Editing a minibinder against a halobacterial thiamine-binding protein

The target, an MTH1187 family thiamine-binding protein from Halobacteria: MSVIARFEVIPVREGSMSTAIASALRALDRFPVSYQTTATDTIIEADSVEQVFAAVQAAHQAIPDDRVITSVEIDEDRRRTQEMGQRVASVQRELGHPPQRIQPPASHHASARHAQQRPIGQQAAQQPQPPVK

The starting 68-residue binder: GKVSWPLSPEDEQQLFDIAMEARRIAAEAALKNPGLSAAEVRARVPALMREEAKRQLGMSDDDPPFAQ

Modelled complex:
């Protein structure tokens, strides 16, 4: 399952904010999220809303200014989330026991910068690059 | 508008620089006027970007950064 978010930070200061923005973006590297910076915002993909908020909180807190304005837009398709949970629950009712664990496809989560540069197929959505630190 | 989508690397960098300058100007306004709300500060960014992107890149109100 995945959650897509967009966020933007405005450190309230005079002069260049490039160092502050860089600090915020570096903070995302510590979290299991993928991100890509555009001219106008940073797009984050994560497995849960909790991961999005944790990553954005760290990015916001990495900026030392007295006033920091951060905006976040979160797009979670709970139908996809419910479908995953309901598939498991539905199978349990019909089988009378929990379903066996399904081995996931090979994937490379959180290879944020380089995963965004590759052609994306349906299988590639399940195989992000390995985590990058 | 003269700009093609997706942007060339050079135009993408220029738009990034325009956006950073717009944020800098909005941040200065917020510093000088602590009574500006977050919404008022944020609204200044696309307004500032629109004029400069039209001038520097030939963008229009229908291009992605400015479409409503």
């Amino acid at each position: 399952m995945s959650v897509i978010a967009r966020f933007e930070v405005i450190p309230v200061r005079e002069g260049s904010m490039s160092t502050a923005i860089a600090s915020a973006l570096r903070a995302l590297d510590r979290f299991p999220v993928s991100y890509q910076t555009t001219a106008t915002d940073t797009i984050i993909e994560a497995d849960s809303v909790e991961q999005v908020f944790a990553a954005v909180q760290a990015a916001h807190q990495a900026i030392p200014d007295d006033r920091v304005i951060t905006s976040v837009e979160i797009d979670e398709d709970r139908r996809r989330t419910q479908e995953m949970g309901q598939r498991v629950a539905s199978v349990q009712r019909e089988l009378g026991h929990p379903p066996q664990r399904i081995q996931p496809p090979a994937s490379h989560h959180a290879s944020a910068r380089h995963a965004q540069q590759r052609p994306i197929g349906q299988q590639a959505a399940q195989q992000p690059q390995p985590p990058v630190k | 508008g003269k700009v093609s989508w997706p942007l060339s690397p050079e135009d993408e960098q220029q738009l990034f620089d325009i956006a950073m300058e717009a944020r800098r100007i909005a941040a200065e306004a917020a510093l000088k006027n602590p009574g500006l709300s977050a919404a008022e500060v944020r609204a200044r960014v696309p307004a500032l970007m629109r004029e400069e992107a039209k001038r520097q890149l030939g963008m229009s109100d229908d291009d992605p950064p400015f479409a409503q």

The site on the target combined strand residues, including E8, I10, I69 and S71, with a loop from V12 to G15, helical M17, S18 and I21, and further loops bearing A39, T40 and R67. Two binder helices lay across it. All structures and outcomes here came from computation, not experiment. Each trial edited the best design so far, the parent sequence.

The first trial made L31->E and A38->L. Binder L31 had rested on the target's V12, R13 and E14, and A38 on its I69. What the pair did, basically, was cut predicted binding sharply. No reliable complex emerged. A carboxylate would suit the target's greasy V12 and acidic E14 poorly, though leucine may also have crowded I69.

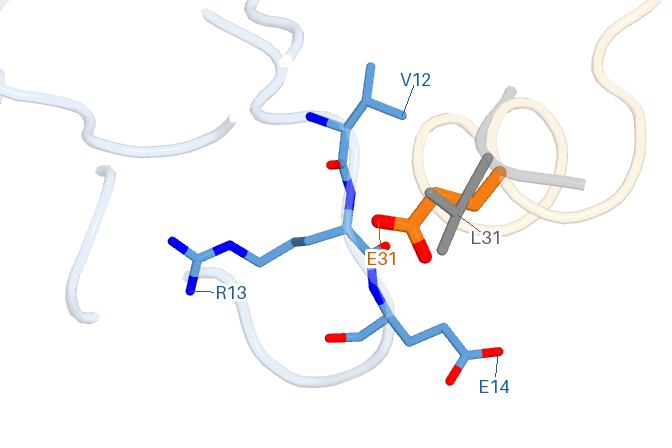
L31->E on the earlier pose, by target V12, R13 and E14, with the old side chain gray, the new orange and the target blue. Each close-up shows one of several predicted models, with close polar atoms joined by dashes; the text goes by what most predictions agree on, which may be fewer bonds.

Next came A27->D and S37->I. Binder A27 had grazed target I10 through R13 and M17, and S37 had brushed target R67. The modelled interface afterwards was plausibly far less stable, with no convincing placement of the binder. Burying aspartate against a largely nonpolar patch was the likelier cost.

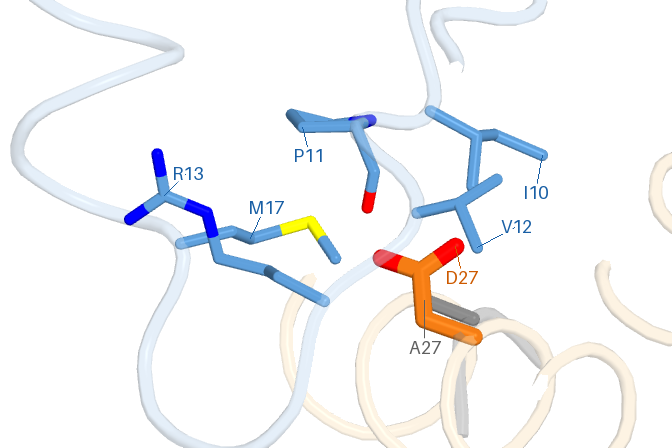
A27->D on the earlier pose, near target I10, V12 and M17.

L31->A shortened the leucine lying on the target's V12 loop, while Q56->E changed a residue without steady contact. With the binder carrying both, its predicted affinity fell steeply, and no dependable pose remained. Since glutamate had also failed at 31, losing leucine's nonpolar surface seemed the common problem.

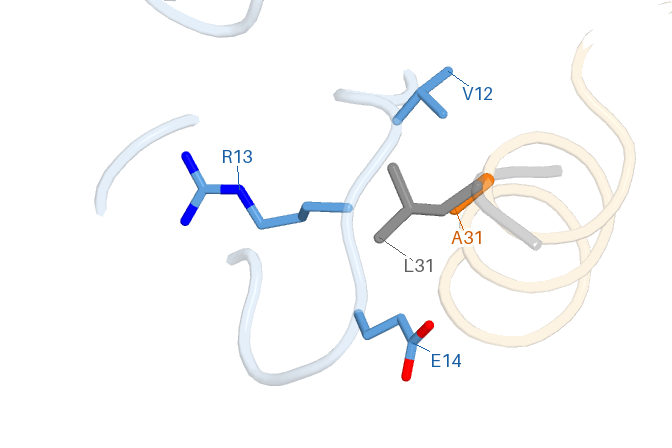
L31->A beside target V12, R13 and E14.

Consider A27->Y, at the alanine skimming target I10 and V12, together with K32->E, which lay off the interface. These tended to worsen predicted binding greatly. The model could not place the binder with confidence, perhaps because a ring needed more room than alanine occupied.

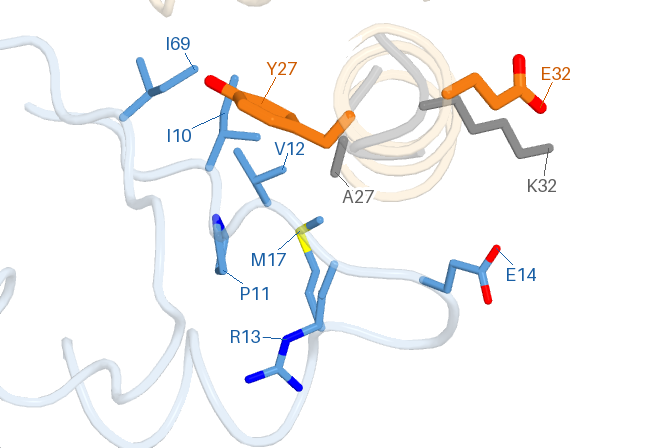
A27->Y and K32->E on the earlier pose, with target I10 through E14, M17 and I69.

The fifth trial combined F16->L, S37->L, A38->V and P65->S. Binder F16 had leaned on target A39 and A38 on I69, while S37 and P65 had just reached R67 and T40. The edits left a much weaker predicted binder, with no settled pose. Crowding at 38 was again possible, but blame could not be assigned.

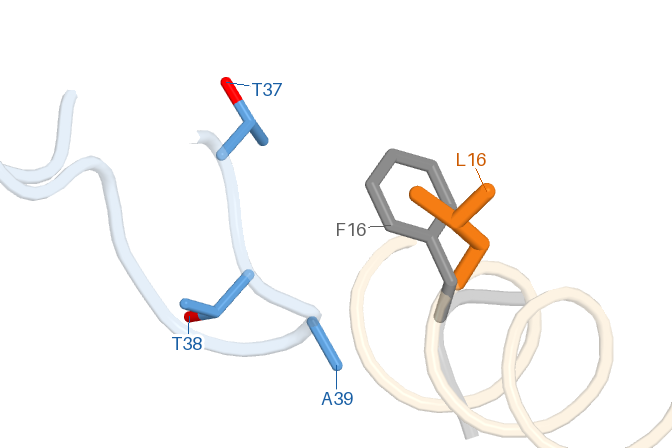
F16->L on the earlier pose, beside target T37, T38 and A39.

A19->I and P34->Q replaced residues lightly touching target A39 and R67, respectively. Where these were made, predicted affinity dropped a long way. The binding mode became uncertain; isoleucine may have overfilled a tight gap, or losing proline may have loosened the binder's loop.

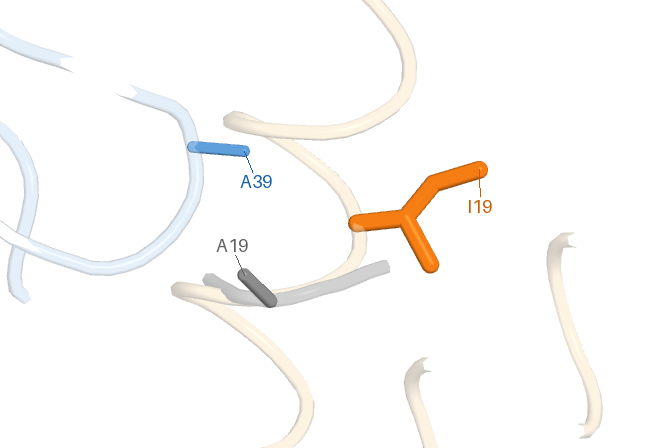
A19->I on the earlier pose, next to target A39.

Then came M20->R, A27->F, E28->Q and L31->A. Binder M20 had covered target M17 and S18, E28 had met E14, and A27 and L31 had bordered V12. What these did, basically, was reduce predicted binding severely. No trustworthy complex formed, plausibly because bulk at 27 and truncation at 31 both recurred.

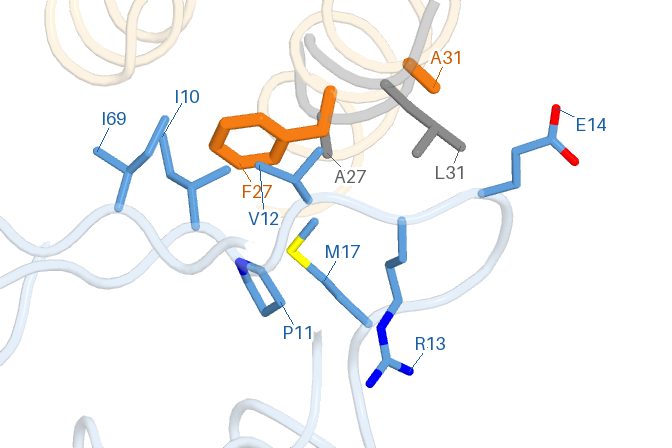
A27->F and L31->A on the earlier pose, against target I10 through E14, M17 and I69.

F16->M exchanged the ring on target A39 for a flexible chain, and P46->R replaced a noncontacting proline in the binder's second helix. The modelled interface was plausibly more stable, and this became the parent sequence. M16 still touched target A39 and R46 made no steady contact; the pose shifted, and binder R42 left target I69. The contacts did not explain the gain, though methionine may have fitted more easily, or removing proline may have steadied the helix.

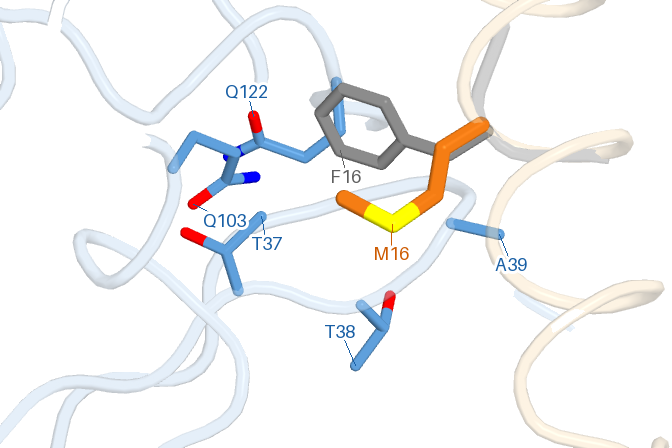
F16->M with the old binder laid onto the new pose, near target T37, T38 and A39.

The ninth trial made L7->T, E12->L, S37->L and P64->V. Of the old residues, only S37 had reached the target, glancing off R67. With these aboard, the binder's predicted affinity fell heavily. L37 remained marginal, and a shifted pose brought binder F66 onto target T40. Nothing in those contacts accounted for the loss.

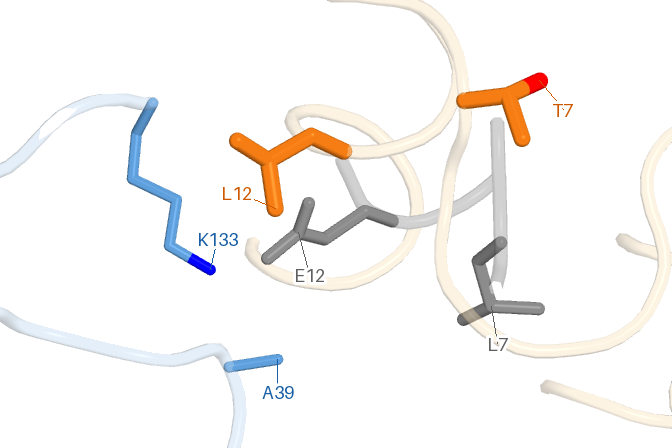
E12->L and L7->T, shown with target A39 and K133.

Consider next L7->M, E12->V, R23->A and K32->R. Only binder R23 had engaged the target, through a salt bridge to E8, a hydrogen bond to the T40 backbone and packing on M17. The set tended to worsen predicted binding drastically. In the altered pose A23 kept only target M17, although binder M20 gained target S18. Losing arginine's polar anchoring was the likeliest cause.

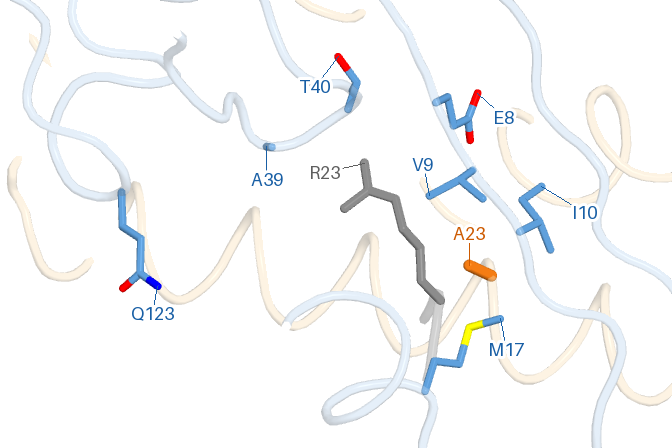
R23->A among target E8, I10, M17, A39 and T40.

A27->I enlarged the alanine near target I10 and V12, alongside P64->K at a noncontacting position. They left the binder far weaker in prediction. I27 did pack on target I10, V12, R13 and M17, but the pose moved, and binder R23 lost its packing on target E8 and its hydrogen bond to T40. The added bulk probably displaced the helix, so more local contact did not mean a better fit.

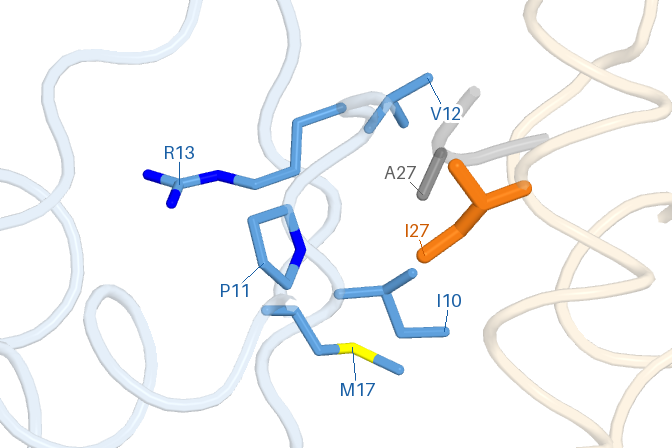
A27->I against target I10 through R13 and M17.

The twelfth trial paired R24->Y, where arginine had lain on target G15, with P64->W, away from the interface. Where these were made, predicted affinity declined. Y24 kept the G15 contact; as the binder shifted, its F66 met target T40 and its R23 stopped packing on target E8. The cause stayed unclear, though every variant replacing P64 had lost ground.

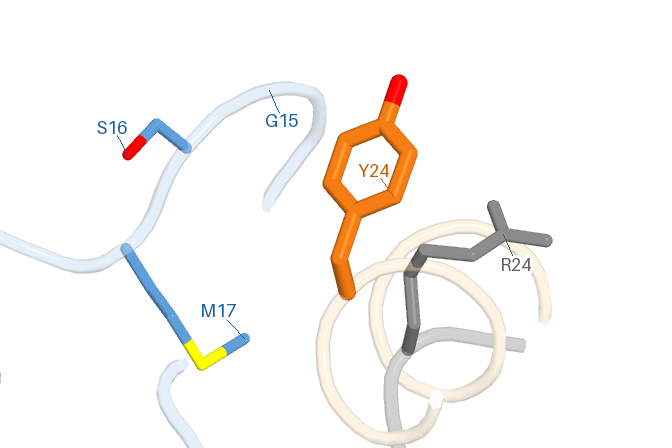
R24->Y beside target G15, S16 and M17.

E12->W, L15->M, A27->Y and P65->V followed. Binder L15 had rested on target A39 and A27 had skirted the V12 loop; the others lacked steady contacts. What they did, basically, was slash predicted binding, leaving no credible pose. Tyrosine at 27 was again the chief suspect.

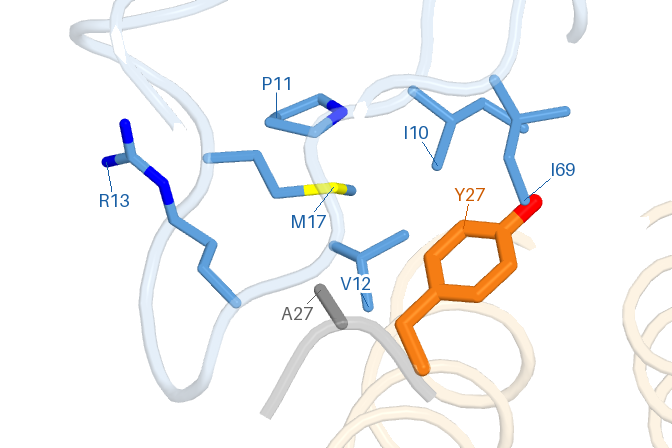
A27->Y near target I10, V12, M17 and I69.

E12->G changed a noncontacting helical residue, and M20->R replaced the methionine then nestled against target M17 and I21. The modelled interface was plausibly less stable. R20 found no steady partner. The shifted binder gained a backbone hydrogen bond from its E28 to target R13 and packing of its M49 on target A39, while its R23 lost packing on target E8. Arginine probably suited the hydrophobic patch poorly, and glycine may have weakened the helix.

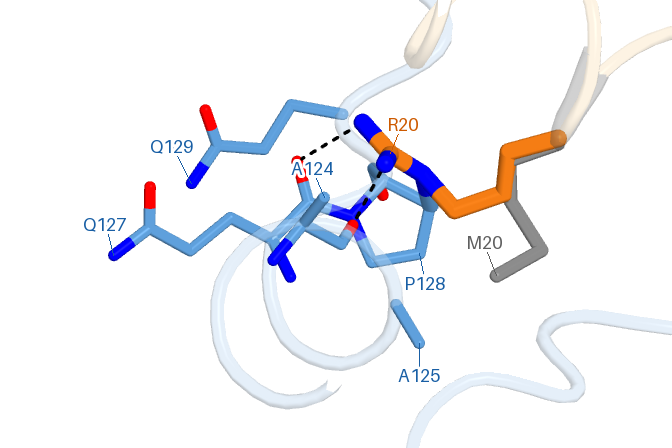
M20->R with the old binder laid onto the new pose, near target A124, A125 and Q127 through Q129.

The next trial made G1->S, I25->R, E28->R and D62->S. Only binder E28 had touched the target, placing its negative charge beside E14. With the binder carrying these, predicted affinity rose, and the variant became the parent sequence. R28 formed a salt bridge with target E14, while the other three stayed out of contact. The pose adjusted, costing binder R23 its packing on target E8 but not its salt bridge. Turning repulsion into attraction was the natural explanation, although E28->R was never tested alone.

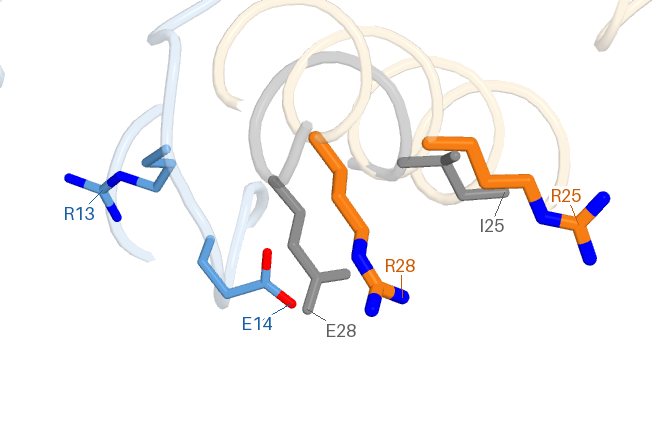
E28->R and I25->R, shown with target R13 and E14.

Consider R24->V, R28->H, A38->Q and V45->W. Binder R24 had skimmed target G15 and M17, R28 had paired with E14, A38 had sat on I69, and V45 had grazed E8 and I10. Together these tended to worsen predicted binding greatly. V24 packed on target G15 and M17, Q38 kept I69, and W45 hydrogen-bonded to E8 while packing on I10 and T40. But H28 lost the salt bridge to target E14, and in the shifted pose binder R42 left target S71 and took over E8 from R23. The new packing apparently could not repay the disrupted charge pairs.

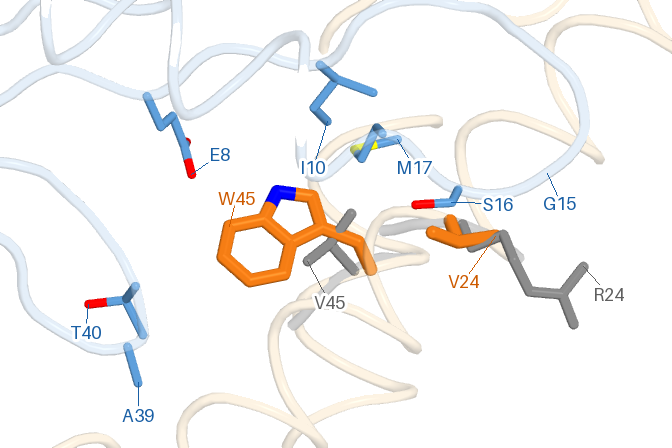
V45->W and R24->V with the old binder laid onto the new pose, near target E8, I10, G15, M17 and T40.

The best design came from the fifteenth trial and was predicted to bind far better than the start, carrying G1->S, F16->M, I25->R, E28->R, P46->R and D62->S.

Its sequence: SKVSWPLSPEDEQQLMDIAMEARRRAARAALKNPGLSAAEVRARVRALMREEAKRQLGMSDSDPPFAQ

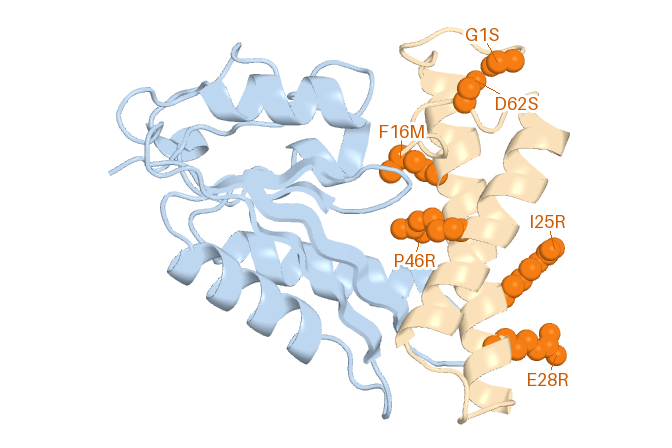
The final complex, with the target pale blue, the binder pale orange and side chains differing from the start as orange spheres.

For this target, the predictions favored arginines at binder positions 23 and 28, paired with the target's E8 and E14. Around them they favored nonpolar packing: binder L15 and M16 on the target's A39 loop, M20 on its M17 and I21, L31 on its V12 loop, V41 on its I10 and I69, and M49 on its T40. Alanine was preferred at binder positions 19, 27 and 38, with the strongest evidence at 27. The things to avoid were bulk at those close approaches, charge at 20, 27 or 31, a shortened side chain at 23 or 31, and an acid facing target E14. Because edits always came in groups, each of these preferences remained an inference.